# Fitting an antibody to a charged face of a VRR-NUC domain protein

How does an antibody grip a surface crowded with both positive and negative charges? On this VRR-NUC domain-containing protein from Bacillota, the site is mostly helical, with arginines and lysines lying among acidic residues and a few nonpolar ones. A binder must accommodate those charges while fitting closely enough to displace water.

Target sequence: MLEKDIEARLVRKVRELGGKAYKFESPGTLGVPDRLVCMPEGTAVFVELKAPGKTPRPNQLHRHQELRALGFPVFGCVDSLEAVDAFIGWLDLFCQINSAILSATLELYQDYQEMLDNAV

Starting antibody Fv: VH: EVQLVESGAEVKKPGSSVKVSCMASGGTFGDNAFSWVRQAPGQGLEWMGGIIRDTRITNYAQKFQGRVTITADASTSTVYMELSSLRSEDTAVYYCARYNAPDSVDDDYELDIVWGQGTTVTVSS VL: QSALTQPASLSGSPGQSITISCSGSSSDIGYFGDISWYQQHPGKAPKLIIYDDNKRPSGVSDRLSGSKSGTTASLTISGLQAEDEADYYCSSMPTIRNMVFGGGTKLTVL

Modelled complex:
């Protein structure tokens, strides 16, 4: 099984769940993750694909640590179809959590707009 | 070439349940994401819910939460939708639909949605 | 109520072009979701004709084209033919995740 086979399965399953698994590139910065997964609720997750039994290189590990320190989830070694399925299960749960937060945020925004309208 | 074949028409009384089946045939068994969509007479399309078969992830429209159950049977390549506590407003054609895309690393891959023929469910006293 | 708004009906003459609009304005539908279009002839299941705003599945005529600008998506049918007489639905999130359909547009070819 090649890394590209695992990557192709991830792309399809993210799309089945309603998201996009964009190729992620940063010219001038080495070791960025392979994919940026974007979901409708505003979820953003980085994914590093690997051939079975392979591990991230030192530059990749450094970038993963940077992204995690900024608060982004990073799945740093998705190296099997089972790992893809585990990621999809986690992503579904994480999106449910973010959807609840977004709803609360929109209510706060609506309350703020009402306050502005009434402050004349 | 995948075909989706749904179970036959049903006539039900209010308060009962209906279970519609959707069998994939003519394709690979790996088909994974399915939706159920209904259409009342003279009305538009209404999404009810969906399932990702291999992970058993399900999502239901809020309107049907608590009344609809979507399940899958890997051994028979069949997806089911059960709607309980039927009312006359549930009279509709019930479609299954399948997300039909290959595995691809390319952003510009082809997508299709394959639909079953529809199952007429009539709810009358 | 539908989160995606379409005109209830439109008509056109053979050979002309017609455009069906689909507008979203609610955060509940995702302003930035990719739009798909379905064609449904009487008594038939819907058929996907446009996905990802502007892409056609294999076997769909190049007379049908999709576009999106802001929160409005458009389906354009050029060279209108009698076979184009059908109901047309726009949809967001054409997957198992909270699919949203517009109310539908009945297209008549006069």
């Amino acid at each position: 099984m090649l890394e590209k086979d695992i990557e192709a399965r991830l792309v399809r399953k993210v799309r089945e769940l309603g998201g996009k698994a964009y190729k992620f590139e940063s010219p001038g910065t080495l070791g960025v993750p392979d994919r940026l997964v974007c979901m409708p609720e505003g979820t953003a997750v980085f994914v590093e694909l690997k051939a079975p039994g392979k591990t991230p290189r030192p530059n990749q590990l450094h970038r993963h640590q940077e992204l995690r320190a900024l608060g982004f989830p990073v799945f740093g070694c998705v190296d099997s179809l089972e790992a893809v399925d585990a990621f999809i299960g986690w992503l579904d749960l994480f999106c449910q959590i973010n959807s609840a937060i977004l709803s609360a945020t929109l209510e706060l925004y609506q309350d703020y707009q009402e306050m502005l309208d009434n402050a004349v | 070439e995948v075909q989706l074949v749904e179970s036959g028409a049903e006539v039900k009384k209010p308060g009962s349940s209906v279970k519609v089946s959707c069998m994939a045939s003519g394709g690979t068994f790996g088909d994974n994401a399915f939706s159920w969509v209904r259409q009342a007479p003279g009305q538009g399309l209404e999404w009810m819910g969906g399932i990702i078969r291999d992970t058993r992830i399900t999502n239901y429209a809020q309107k049907f939460q608590g009344r609809v159950t979507i399940t899958a049977d890997a051994s028979t390549s069949t997806v089911y939708m059960e709607l309980s506590s039927l009312r006359s407003e549930d009279t509709a054609v019930y479609y299954c639909a399948r997300y039909n895309a290959p595995d691809s690393v390319d952003d510009d891959y082809e997508l299709d949605i394959v639909w079953g023929q529809g199952t007429t469910v009539t709810v009358s006293s | 109520q539908s989160a995606l708004t379409q005109p209830a009906s439109l008509s056109g003459s053979p050979g002309q072009s017609i455009t069906i609009s689909c507008s979203g304005s609610s955060s509940d539908i995702g302003y930035f979701g990719d739009i798909s279009w379905y064609q449904q002839h009487p008594g038939k299941a819907p058929k996907l004709i446009i996905y990802d705003d502007n892409k056609r599945p294999s076997g769909v005529s190049d007379r049908l084209s999709g576009s999106k600008s802001g929160t409005t998506a458009s389906l354009t049918i050029s060279g209108l033919q009698a076979e184009d007489e059908a109901d047309y639905y726009c949809s967001s999130m054409p997957t198992i995740r909270n699919m949203v359909f517009g109310g539908g547009t009945k297209l008549t070819v006069l």

All structures and outcomes here come from computation, not from experiment. HC and LC mark the antibody's heavy and light chains, each numbered sequentially, and residues without a chain label belong to the target. Each step is compared with the current lead, initially the starting antibody.

## Contacts shared between the chains

Step 1. What happens when HC T55D, HC Y109D, LC G30R and LC N98D are made together?

Prediction: Computed binding goes down sharply. The variant cannot be placed reliably, so its contacts are unknown. HC T55 lies against D85, where an aspartate might be repelled, and HC Y109 hydrogen-bonds to R15. Neither LC position has a stable contact beforehand, and no single substitution can be blamed.

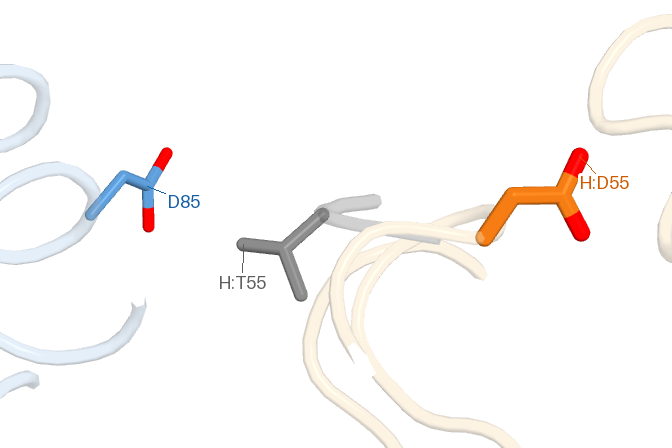
HC T55D near target D85, with the variant laid onto the earlier pose; close-ups show old side chains in gray, new ones in orange and target residues in blue. These views use one predicted model apiece and draw its polar contacts as dashes; the discussion ignores those that don't recur across predictions.

Step 2. How does LC D52H fare?

Prediction: Predicted affinity is much lower, and no dependable pose emerges. LC D52 forms a salt bridge with R15, which a mostly neutral histidine probably cannot replace.

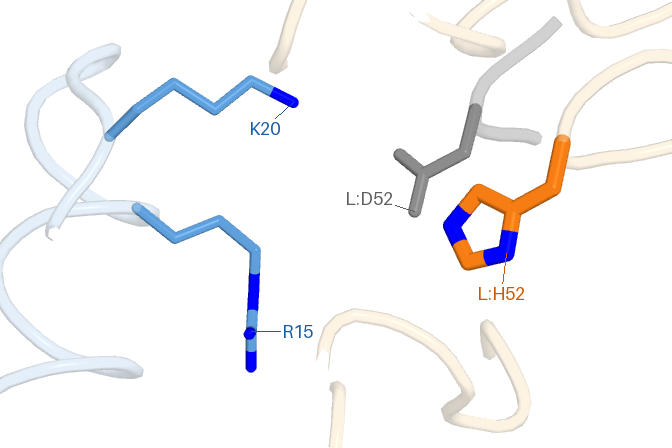
LC D52H with target R15 and K20.

Step 3. What follows from HC A101L, HC P102R, LC T95I and LC R97T?

Prediction: Computed binding goes down. HC L101 settles against R12 and R15, while HC R102, like the proline, only grazes R12. However, LC I95 gives up the threonine's contacts with E16 and G18, and LC T97 keeps L17 but loses the salt bridge to E41. Those losses may outweigh the gain.

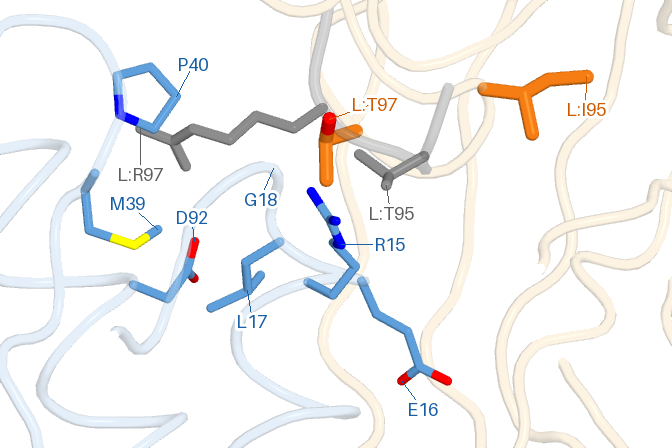
LC R97T and LC T95I with target R15 through G18, M39, P40 and D92.

## CDR-H3 and neighbouring loops

Step 4. What does HC A101Y do?

Prediction: Predicted affinity is higher, and this variant becomes the current lead. Alanine just brushes R12, whereas tyrosine lies against R12, R15 and E16, taking over contacts from HC Y99. Its flat ring plausibly suits the long arginine side chains. R15 also gains a backbone hydrogen bond with HC D106 and a salt bridge with HC D107.

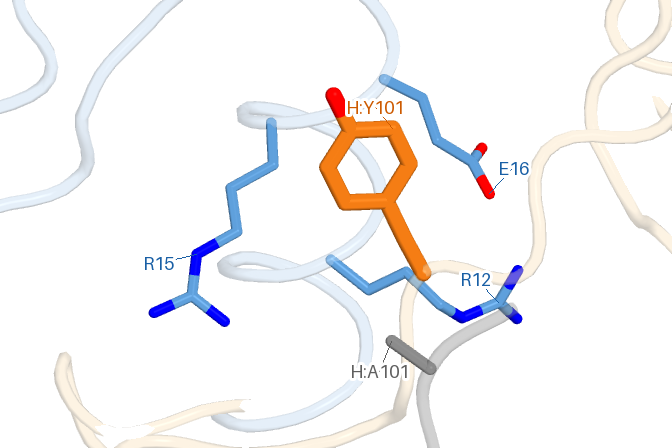
HC A101Y with target R12, R15 and E16.

Step 5. How does HC Y101W compare?

Prediction: Computed binding goes down, so tyrosine stays. Tryptophan touches the same residues, but R15 trades HC D106 and HC D107 for HC Y109 and LC D52, and HC D103 loses its salt bridge to R9. The larger ring seems to disturb the surrounding polar network.

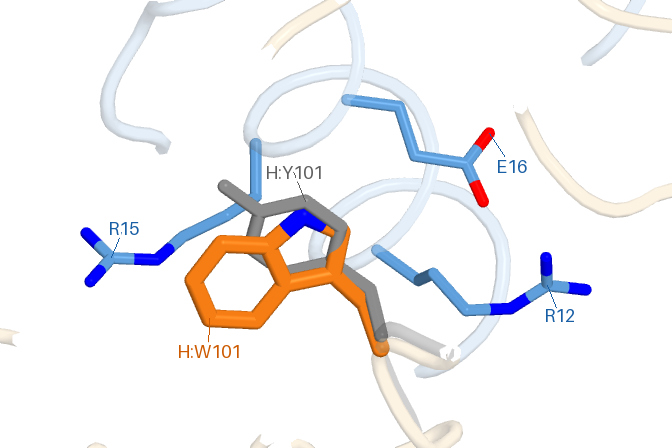
HC Y101W with target R12, R15 and E16.

Step 6. What about HC I57T, HC Y101S, HC D103G and LC S26N?

Prediction: A large drop in computed binding follows, with no trustworthy pose. In the current lead, HC I57 rests on I88, G89 and D92, HC Y101 covers the arginine patch, HC D103 pairs with R9 and R12, and LC S26 touches Q110. Shrinking the HC side chains probably removes too much support at once.

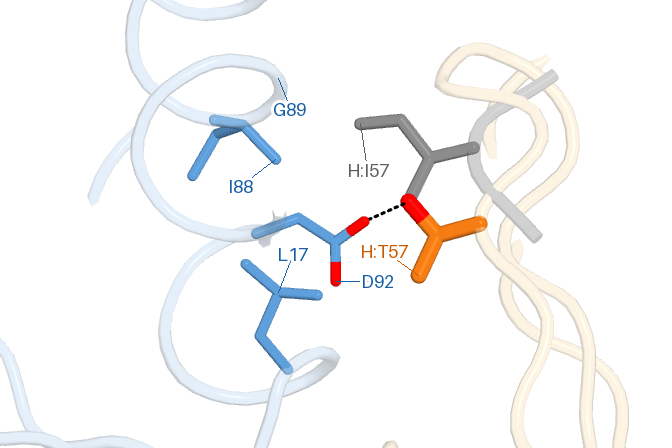
HC I57T with target L17, I88, G89 and D92.

Step 7. What is the effect of LC Y31V?

Prediction: Predicted affinity is lower. The CDR-L1 tyrosine touches target Y109 and Q110 and hydrogen-bonds to the Q110 backbone. Valine makes no lasting contact, presumably because it is shorter and has no hydroxyl.

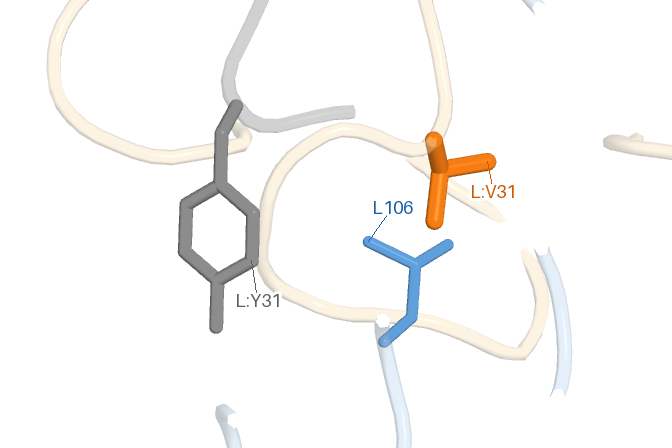
LC Y31V with target L106, the old binder laid onto the new pose.

Step 8. Where does HC D103W lead?

Prediction: Computed binding goes down steeply. Tryptophan lies against A8, R9 and R12 but cannot form the aspartate's salt bridges, and HC Y101 no longer nestles against R12. Although HC D54 picks up R9, this position appears to need charge more than bulk.

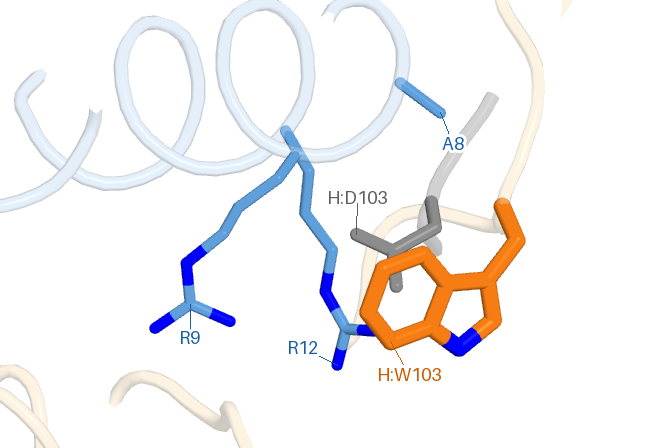
HC D103W with target A8, R9 and R12.

Step 9. And HC P102W?

Prediction: Predicted affinity is far lower. Proline only skims R12 and R15, and tryptophan finds no regular partner. The HC D103 salt bridge to R9 and the HC D106 bond to R15 both disappear, suggesting that proline helps hold the loop in shape.

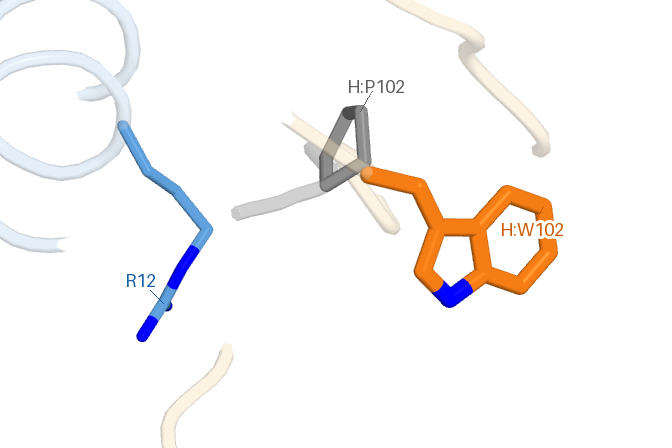
HC P102W with target R12.

## CDR-H1, CDR-H2 and the rim

Step 10. What does HC N32R bring?

Prediction: Computed binding goes up, and the substitution joins the current lead. Asparagine scarcely reaches R12 and E16, while arginine lies against R12 despite their like charges. Arginines can stack their flat ends, which may offset the repulsion. HC I52, HC T55 and HC I57 also gain contacts with E16, I88 and L17, respectively, though some polar bonds are lost.

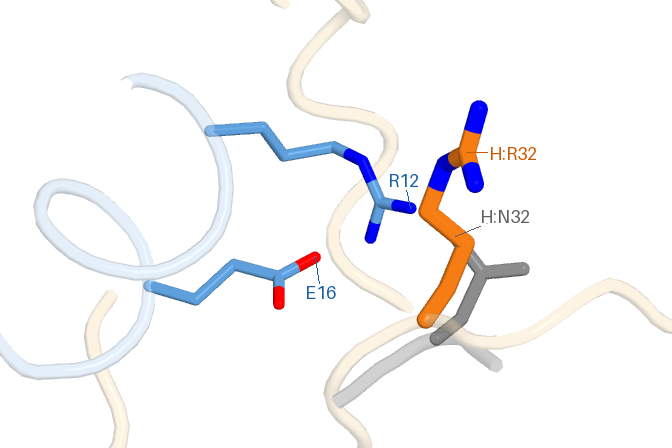
HC N32R with target R12 and E16.

Step 11. How do HC T55I, HC S104T, LC G30R and LC G33I work together?

Prediction: Predicted affinity is higher, and all four are carried forward. HC I55 keeps the threonine's contacts with D85 and I88, offering a more nonpolar surface. HC T104 loses the serine's backbone hydrogen bond to R15. LC R30 lightly touches P40 and S103, and LC I33 brushes G18. Elsewhere, LC Y31 meets P40, LC M93 meets R15 and HC N59 hydrogen-bonds to D92. The credit cannot be assigned to any one substitution.

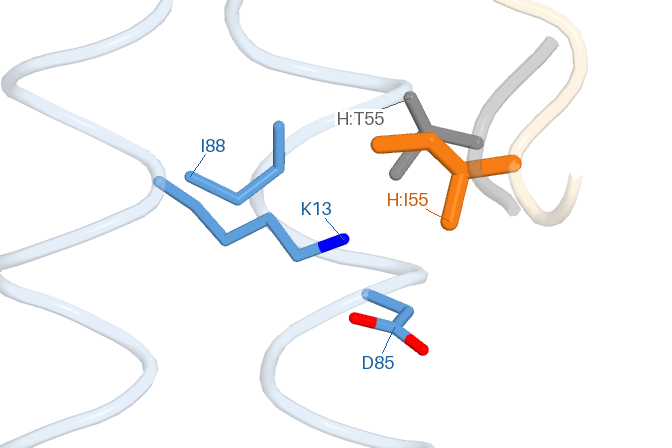
HC T55I with target K13, D85 and I88.

## CDR-L3 and the loops around it

Step 12. What results from HC Y109Q, LC Y31S, LC D34Y and LC I96R?

Prediction: Computed binding goes down heavily. HC Q109 leaves R15, LC S31 leaves P40, and LC Y34 touches R15 and K20 but forfeits the salt bridge to K20. LC R96 pairs with E41 and D92, abandoning the isoleucine's L17 contact and backbone bond to E16. The new salt bridges apparently do not cover these losses.

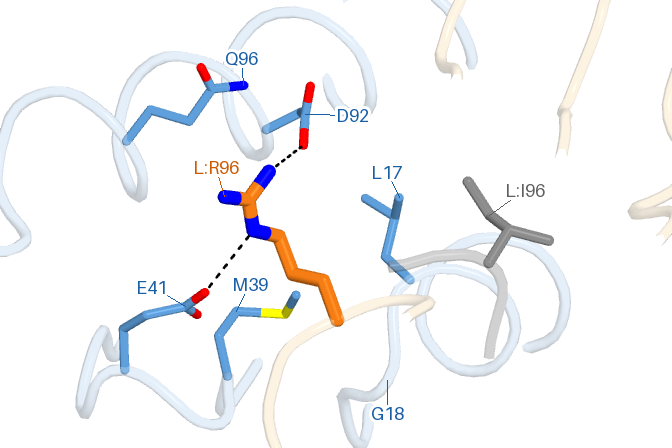
LC I96R with target L17, G18, M39, E41, D92 and Q96, the old binder laid onto the new pose.

Step 13. What comes of HC I57E, HC Y101Q, HC T104V and LC I96H?

Prediction: The variant has much lower predicted affinity. HC E57 hydrogen-bonds to Q96 but loses L17 and I88 and puts a negative charge beside D92. HC Q101 retains only R12, and HC V104 remains marginal. LC H96 keeps L17 without the backbone bond to E16. Repulsion and poorer fit may both contribute.

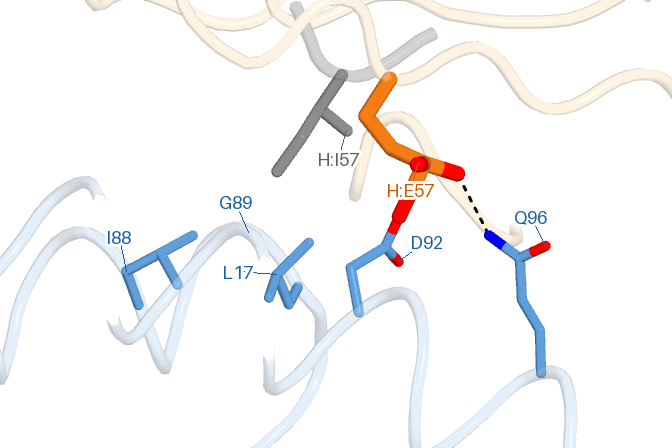
HC I57E with target L17, I88, G89, D92 and Q96.

Step 14. How do HC I52L, HC Y109S, LC T95W and LC R97Q fare?

Prediction: Computed binding goes down by a wide margin. HC L52 loosens the contact with E16, and HC S109 loses R15. LC W95 drops the threonine's hydrogen bonds to the backbone of E16, L17 and G18. LC Q97 bonds to the L17 backbone but cannot form the salt bridges to E41 and D92. The individual costs cannot be separated.

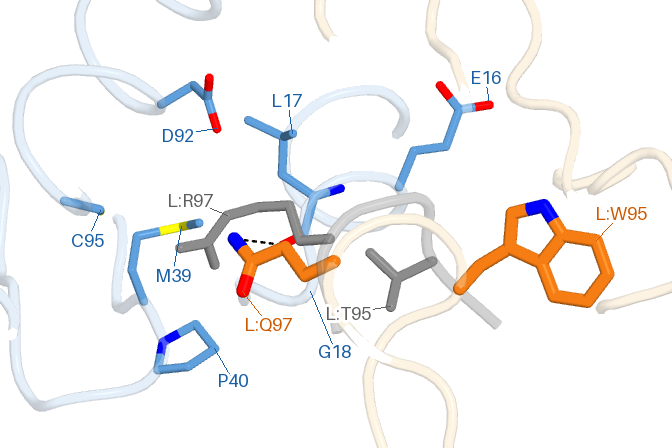
LC R97Q and LC T95W with target E16, L17, G18, M39, P40, D92 and C95.

Step 15. What does LC T95Y do alone?

Prediction: Predicted affinity is essentially unchanged, and the current lead keeps threonine. Tyrosine replaces the hydrogen bonds to the target backbone by lying against L17 and G18, which seems a roughly even trade.

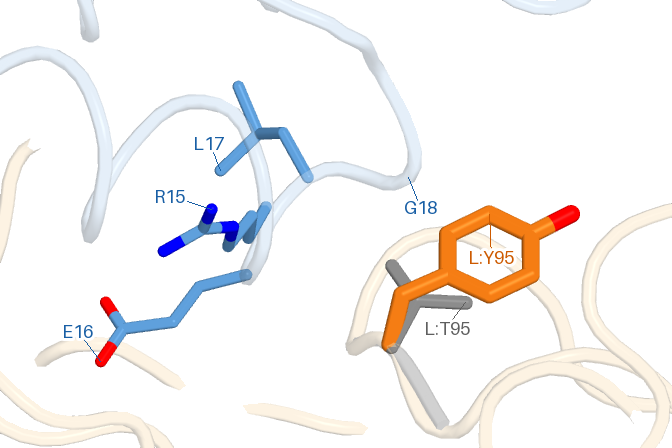
LC T95Y with target R15, E16, L17 and G18.

Step 16. What happens with HC R32Y, over in CDR-H1?

Prediction: Computed binding goes down. The like-charge pairing with R12 is gone, but tyrosine makes no persistent contact in its place, and HC I57 loses L17. Of the residues tried here, only arginine seems to have the reach and flexibility to settle against R12.

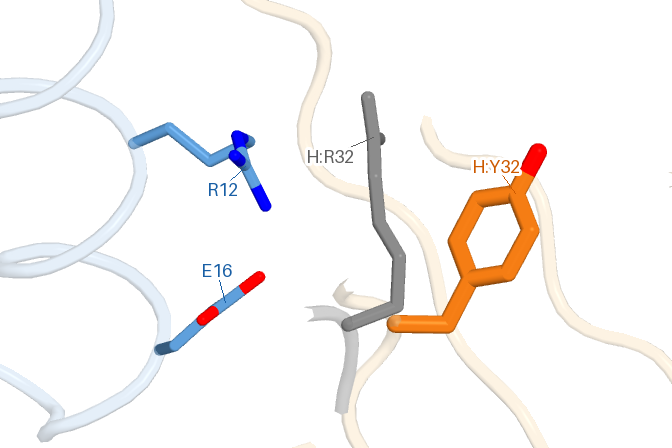
HC R32Y with target R12 and E16.

Step 17. What is the effect of LC I96K?

Prediction: Predicted affinity is lower. Lysine makes a backbone hydrogen bond with E41 but loses both L17 and the backbone bond to E16, and several CDR-H2 contacts go too. As with arginine in step 12, a positive side chain appears to pull this position away from the helix end.

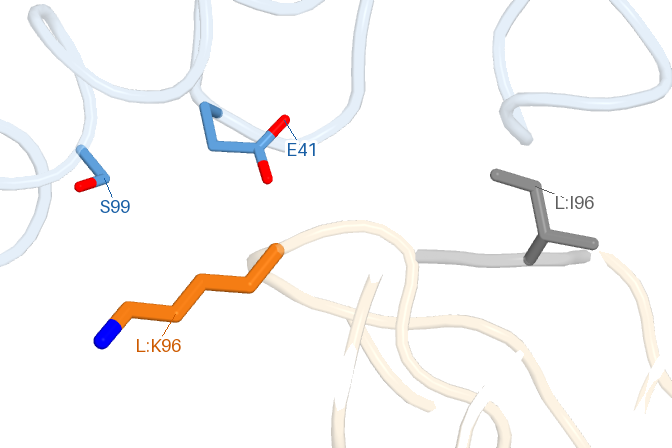
LC I96K with target E41 and S99, the old binder laid onto the new pose.

## The interface as a whole

The best design is the lead from step 11, carrying HC N32R, HC T55I, HC A101Y, HC S104T, LC G30R and LC G33I. Its predicted affinity is far higher than the starting antibody's, and its interface is modelled with confidence.

Final antibody: VH: EVQLVESGAEVKKPGSSVKVSCMASGGTFGDRAFSWVRQAPGQGLEWMGGIIRDIRITNYAQKFQGRVTITADASTSTVYMELSSLRSEDTAVYYCARYNYPDTVDDDYELDIVWGQGTTVTVSS VL: QSALTQPASLSGSPGQSITISCSGSSSDIRYFIDISWYQQHPGKAPKLIIYDDNKRPSGVSDRLSGSKSGTTASLTISGLQAEDEADYYCSSMPTIRNMVFGGGTKLTVL

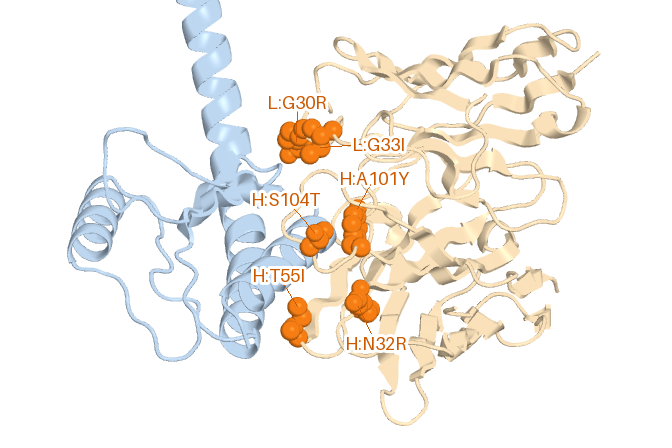
The final complex, with the target in pale blue, the binder in pale orange and side chains that differ from the start as orange spheres.

Against R12, R15 and E16, the predictions favor tyrosine at HC 101 over alanine or tryptophan. They also favor proline at HC 102, aspartate at HC 103 to pair with R12, and arginine at HC 32 despite its charge. HC D31 adds salt bridges to R9 and R12, though it is never varied.

Around L17 and I88, the favored design uses isoleucines at HC 55, HC 57 and LC 96. LC 95 accepts threonine or tyrosine, and LC Y31 fares better than valine. Charges are matched by LC D34 at K20 and LC R97 at E41 and D92. The evidence for HC 55, HC 57, LC 34 and LC 97 comes only from combined substitutions. LC D52 is worth keeping, although its R15 salt bridge is absent from the final model.

The predictions argue against tryptophan at HC 101 through 103, a positive charge at LC 96 and, more tentatively, acids facing D85 or D92. Added bulk appears most useful where it reaches the target and leaves the neighbouring charge pairs intact.